# Reading a minibinder's interface with a DUF4259 protein

The surface this binder covers mixes acidic side chains with hydrophobic and aromatic ones, spread over helices, loops and short strands. It belongs to a DUF4259 domain-containing protein from Janibacter, and the sequence shown may be just one domain.

Target sequence: MILDEVLSAVQDDWVAEVEIYSLCLEAMSEEAGHDPDPVDVRAAAIEVAAGGVEQGLLVAGDLTRSGFVAWDLSPQESVARLREAWLGAAHPDVDWGEVAWFDSTEAGDARAGQSTSHS

Starting binder, a helical minibinder of 91 residues: MEALSIKDLIERAMREIRRNRGDDKIQFIVIHFLRKIYKAYRKFKRSRSRRIRRLLKFLLRIFLNFVRKNKFTSPALTKLFRILARAIKRI

Backbone model:
Amino acid sequence: MILDEVLSAVQDDWVAEVEIYSLCLEAMSEEAGHDPDPVDVRAAAIEVAAGGVEQGLLVAGDLTRSGFVAWDLSPQESVARLREAWLGAAHPDVDWGEVAWFDSTEAGDARAGQSTSHS
Amino acid sequence: MEALSIKDLIERAMREIRRNRGDDKIQFIVIHFLRKIYKAYRKFKRSRSRRIRRLLKFLLRIFLNFVRKNKFTSPALTKLFRILARAIKRI
């Protein structure tokens, strides 16, 4: 699913949390036949990102002048930070001030490669 | 003459951003969002996918809100972003 789409996207470039939101919005809109509540889409996006980090497939960080810089946090601490920040957003579909960014791990890269062939 | 492609508009915007070097994390994020908009546009041209068109318009909306909220503007960039937004709305 959506996590695999995120892993595929990150092969091209670092992924912003808003892109994960957009993937969730498209999937949820297709299932429902209409646009869902932005709060529900953000909750789904949080869980996709958290799942990727918890499974060791994604790394959360900041985008800086030097490029991507992973947060100096454990996976569990990173997930807690993501949930706290995302749940507190006043306008989940438009208010993306400072955003979290994501890179893949070696395991994430391997999983992205498996999407083409596997027995 | 006046009908610049979306590719040309994005390239001009990136040059203008780099020329002004007000720099920090915001500038780098702005450049990265423009790159993502360009990639979505290229995918849309090849596929004509409704999903990709919607992603492109969503990325544009988020990009413009980010630029405005962080006050990452100049007269030249405001003009380019407005023209770019108009061009993308028409696809």

Every structure and binding change here is a computer's prediction rather than an observation. A script picks the mutations, and each mutant is built from and compared with the running best. Mutations always refer to the binder.

## 1. I29N

Which way does predicted affinity move with I29N? Upward. In the binder's second helix, I29 rests against the target's L63 and W101. Asparagine gives up L63 but stays against W101 and hydrogen-bonds to it, while binder F33 picks up target A16. A small polar group seems to suit the edge of this tryptophan. The mutant becomes the running best.

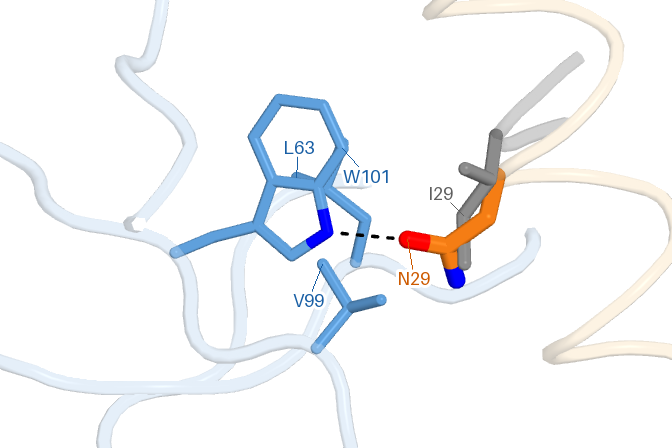
I29N beside target L63, V99 and W101, with the old side chain gray, the new one orange and target residues blue. Dashes in these pictures mark polar contacts in a single prediction; a bond that most other predictions lack is treated as absent in the text.

## 2. N65S

What's the likely effect of N65S? A large predicted loss in binding. N65, in the third helix, only grazes the target's V94 and D95, yet with serine the model cannot place the binder reliably. Such light contacts do not explain the drop. N65 stays.

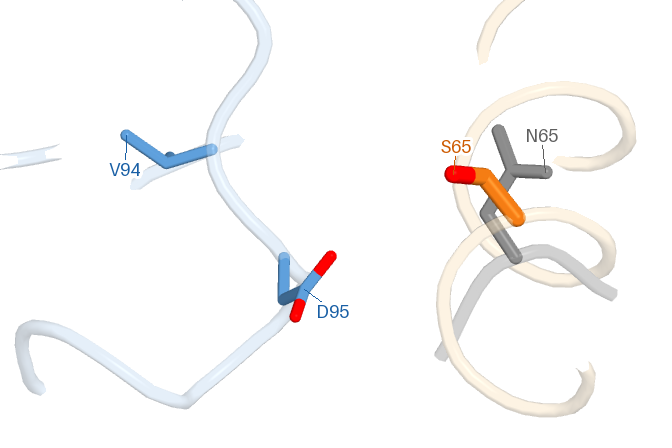
N65S with target V94 and D95.

## 3. K36E/K39L

Does K36E/K39L cost any predicted binding? Yes, a great deal, and no dependable complex emerges. Both lysines lie in the second helix. K36 forms salt bridges with target D13 and E19 and hydrogen-bonds to the backbone of W14, while K39 pairs with target D12 and D13. Reversing one charge and removing the other probably spoils the match to this acidic patch. Both lysines are kept.

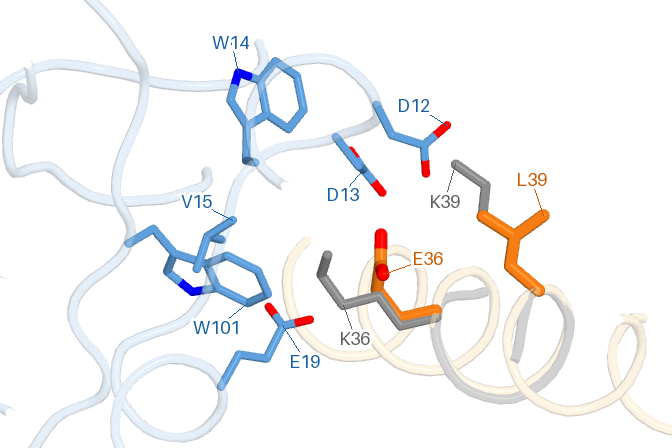
K36E/K39L laid onto the earlier design's pose, near target D12, D13, W14 and E19.

## 4. K36H/L55H

True or false: with K36H/L55H, the binder is predicted to bind less well than the running best. True, and by a wide margin. H36 still hydrogen-bonds to target E19 and the W14 backbone, but the lysine's salt bridges and its contact with W101 vanish. In the third helix, H55 leans on target S22, which leucine only brushed. The binder repositions, and its K25 loses target D62. Mostly neutral histidine may be a poor substitute for lysine, though either mutation could be responsible. Neither is kept.

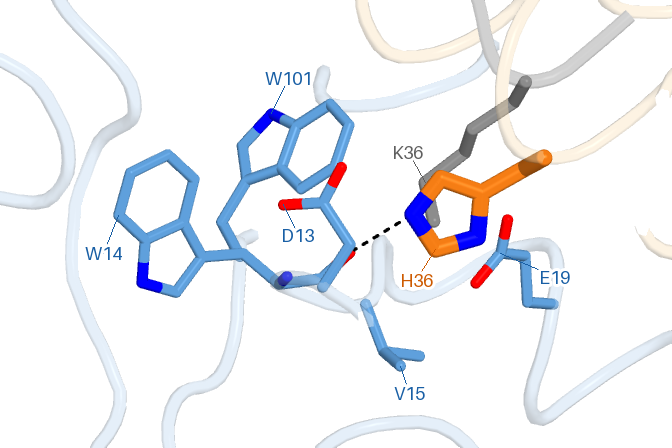
K36H with target D13, W14, E19 and W101.

## 5. F33M/R61K

In which direction does F33M/R61K send the modelled affinity? Sharply downward, leaving the binder's placement uncertain. F33, in the second helix, sits among target A16, V18, V99 and W101, while R61, in the third, just skims target D93 and V94. Flexible methionine may fill that hydrophobic site less well than a ring, but the lysine's share is unknown. The running best stands.

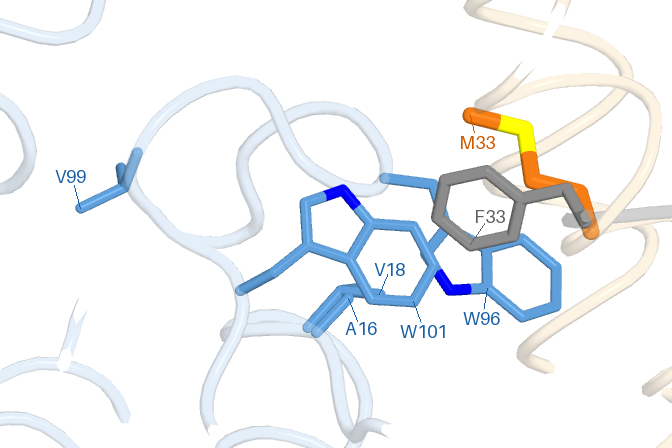
F33M among target A16, V18, W96, V99 and W101.

## 6. R19E/K25G

What should we expect from R19E/K25G? A steep fall in predicted binding, with no trustworthy arrangement of the complex. R19, in the first helix, has no lasting target contact, but K25, in the second, forms a salt bridge with target D62. Glycine cannot make that bridge, and R19E makes the binder less positive toward an acidic partner. Either could matter, and both are dropped.

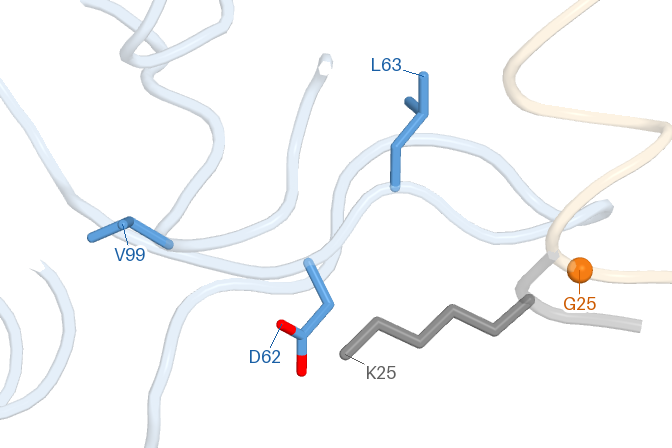
K25G near target D62, L63 and V99.

## 7. F28R/L59D

Is there a price in predicted binding for F28R/L59D? Yes, a heavy one, and the model finds no convincing fit. F28, in the second helix, lies across target L63, T64 and R65, while L59, in the third, is lightly in touch with target E19. Each replacement could bring like charges together, arginine near R65 and aspartate near E19. The mutant is set aside.

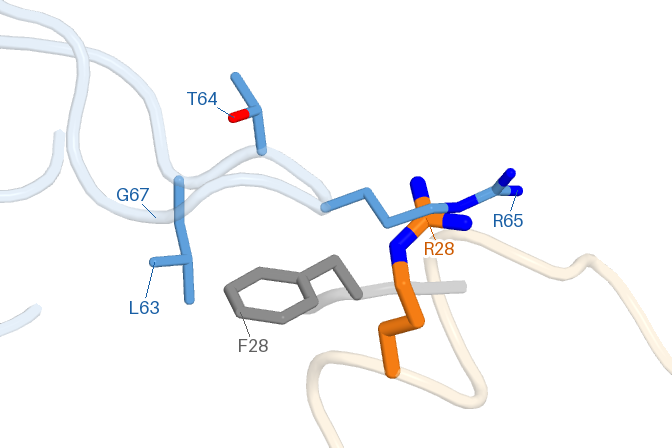
F28R with target L63, T64, R65 and G67.

## 8. F33Y/I62S

True or false: F33Y/I62S leaves predicted binding weaker than that of the running best. False; it is far stronger. Of the phenylalanine's partners, Y33 retains only target W101. In the third helix, S62 keeps target V18 but lets go of V94. Nearby, binder R54 and F58 gain target L25 and binder L55 gains E19, while F58 leaves V18 and S22.

The mutated residues themselves touch less, so the benefit may come from how the third helix settles. Neither mutation can take sole credit, and both enter the running best.

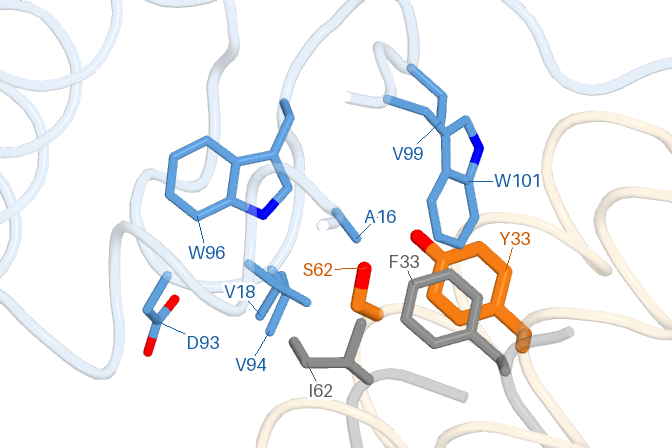
F33Y/I62S with target A16, V18, V94, V99 and W101.

## 9. L55Y

Where does computed affinity go with L55Y? A long way down. L55 rests against target E19. Tyrosine keeps that contact, adds a hydrogen bond to E19 and reaches target S22, so the contacts alone do not account for the loss. Histidine here was also part of a losing mutant, suggesting that rings fit poorly. Leucine stays.

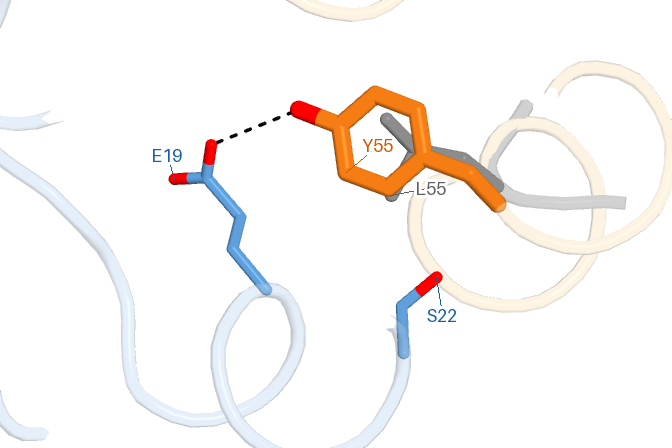
L55Y with target E19 and S22.

## 10. H32G/F63L

What is H32G/F63L likely to do? Improve binding, the model predicts. H32, in the second helix, hydrogen-bonds to target D13 and touches W14, L63 and W101, whereas glycine is only faintly in contact with the last two. Binder position 63, in the third helix, has no persistent target contact before or after.

Binder N29 gains target V99, but other contacts fade, including Y33 with target W101. Removing bulk may let the helix seat more comfortably, though F63L could instead act through the binder's own packing. Both mutations are carried forward.

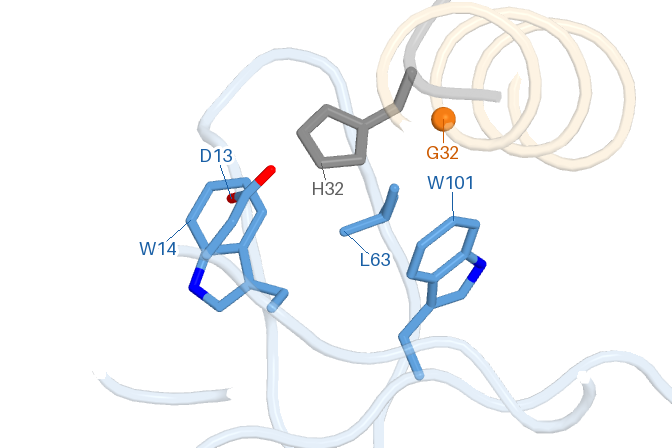
H32G with target D13, W14, L63 and W101.

## 11. A3I/F28Y

Does A3I/F28Y cost anything? No, predicted binding holds about level. Position 3, in a loop at the binder's start, makes no regular target contact with either side chain. Y28 covers target L63, T64 and R65 just as phenylalanine does. The running best is unchanged.

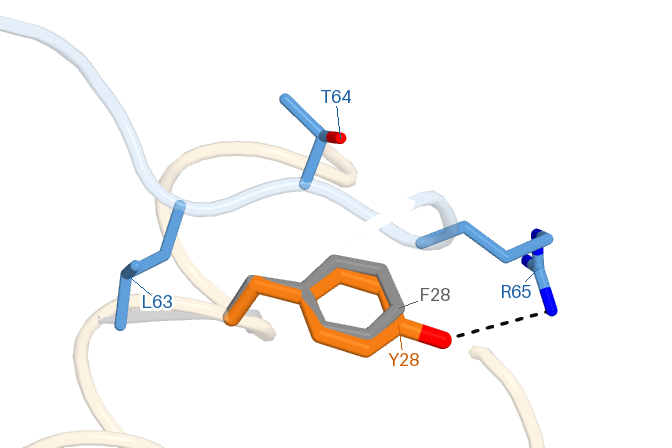
F28Y with target L63, T64 and R65.

## 12. E16M/F28Y

True or false: E16M/F28Y lowers predicted binding. False; it stays about the same. Position 16, in the first helix, remains off the interface. Y28 keeps the ring's contacts and hydrogen-bonds to target R65, which also gains a salt bridge from binder D23. These additions bring no clear advantage, and the mutant is not adopted.

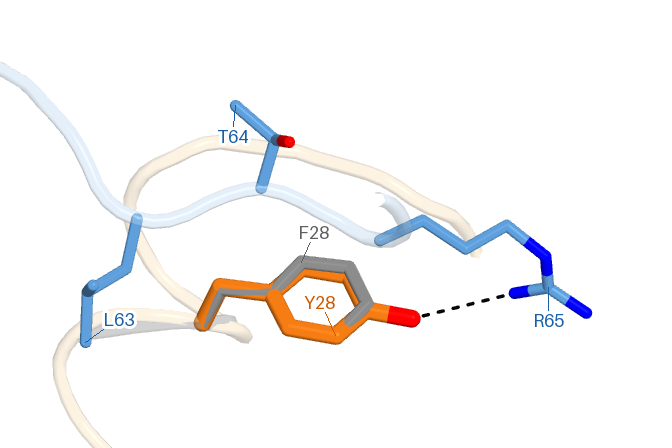
F28Y beside target L63, T64 and R65.

## 13. F28Y

Which way does predicted affinity move with F28Y alone? Essentially nowhere. Tyrosine again lies over target L63, T64 and R65, this time without the hydrogen bond. The shared aromatic ring appears to do the work, with the hydroxyl optional. F28 remains.

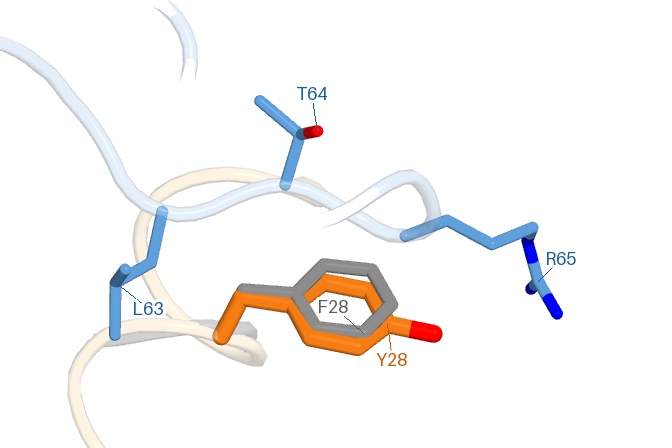
F28Y against target L63, T64 and R65.

## 14. R51V/K69R

What's the likely result of R51V/K69R? Much weaker predicted binding, without a credible docked structure. Near opposite ends of the third helix, R51 forms salt bridges with target E5 and E26, and K69 with target D95. Valine loses both charge and reach while arginine stays positive, so R51V is the likelier cause, although it is not tested alone. Both mutations are discarded.

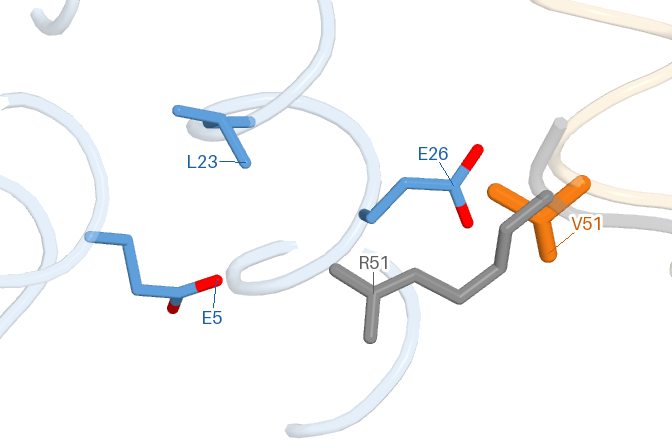
R51V laid onto the earlier design's pose, near target E5, L23 and E26.

## 15. G32R/F66Y

Do we give up predicted binding with G32R/F66Y? Yes, a lot. Unlike glycine, R32 presses against target D13, W14, L63 and W101 and forms a salt bridge with D13. In the third helix, Y66 keeps phenylalanine's contact with target V99. However, the binder moves, and its R35, L59 and K69 lose target D13, V18 and D95 respectively. Arginine may win local contacts at the expense of the wider fit, though F66Y could contribute. Neither is retained.

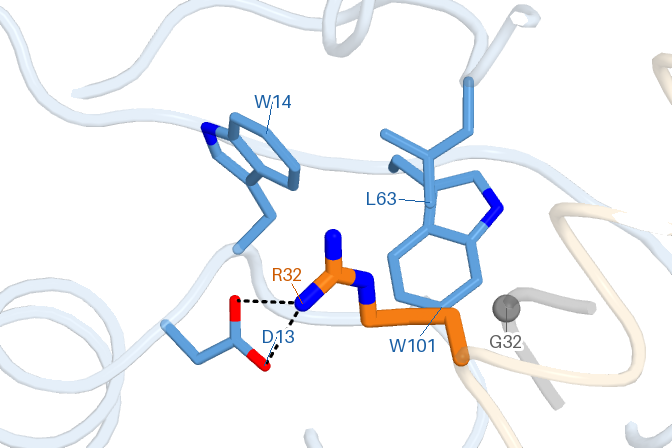
G32R with target D13, W14, L63 and W101.

## 16. K25I/G32R

True or false: K25I/G32R is expected to bind less well than the running best. True, far less well, and its position on the target is unresolved. K25 bridges to target D62 and E98, despite the like charge of target R81 nearby. Isoleucine cannot make those bridges, and arginine again may crowd the space by target L63 and W101. The two effects cannot be separated, and the running best stands.

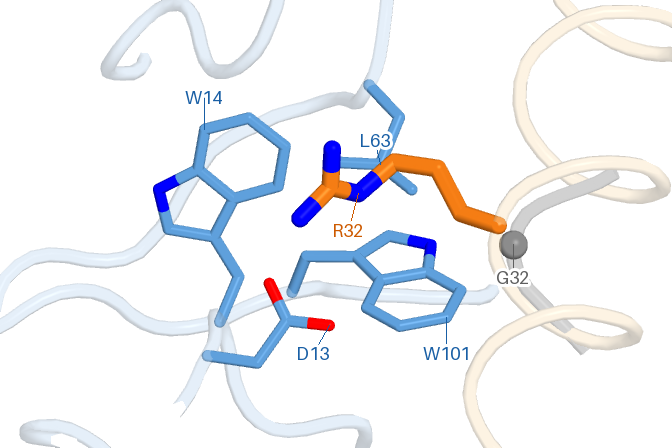
G32R laid onto the earlier design's pose, near target D13, W14, L63 and W101.

## What this target wants

The best design overall is mutant 10, carrying I29N/H32G/F33Y/I62S/F63L. It is predicted to bind far better than the start, and its interface is modelled with confidence.

Final binder: MEALSIKDLIERAMREIRRNRGDDKIQFNVIGYLRKIYKAYRKFKRSRSRRIRRLLKFLLRSLLNFVRKNKFTSPALTKLFRILARAIKRI

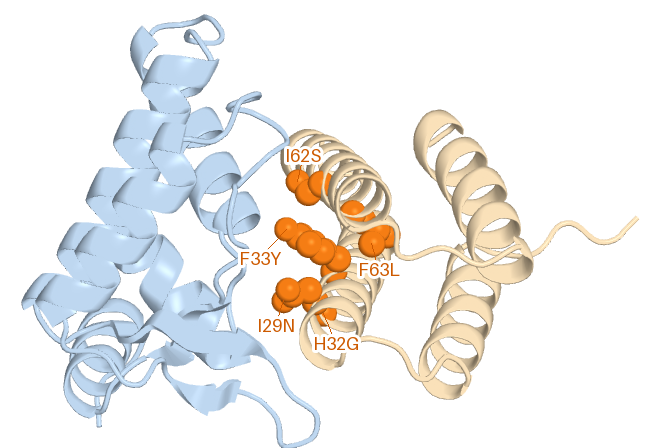
The final complex, with the target pale blue, the binder pale orange and side chains that differ from the start as orange spheres.

The predictions favor long, positive side chains facing the target's acids. Binder K25 meets D62 and E98, while R35, K36 and K39 serve the patch of D12, D13 and E19. Binder R51 and R54 cover E5, E26 and D35, and R61 and K69 reach D93 and D95. Binder D24 supplies the opposite charge for target R65.

Hydrophobic contact comes from phenylalanine or tyrosine at binder position 28, over target L63 to R65, from Y33 and F66 at target V99, and from F58 at target Y21 and L25. Binder L55 and L59 lie against target E19 and V18. Small residues are favored alongside them: N29 hydrogen-bonds to target W101, S62 does so to target W96 in the final model, and position 32 is glycine. Only the asparagine's benefit is shown in isolation.

The predictions argue against tyrosine at binder position 55 and serine at 65. From paired mutations, and so less certainly, they also discourage arginine at 32, charges at 28 and 59, and removing the positive charges at 25, 36, 39 and 51. Extra contacts at one position are no guarantee of better predicted binding, so judge each mutation by the fit of both interface helices.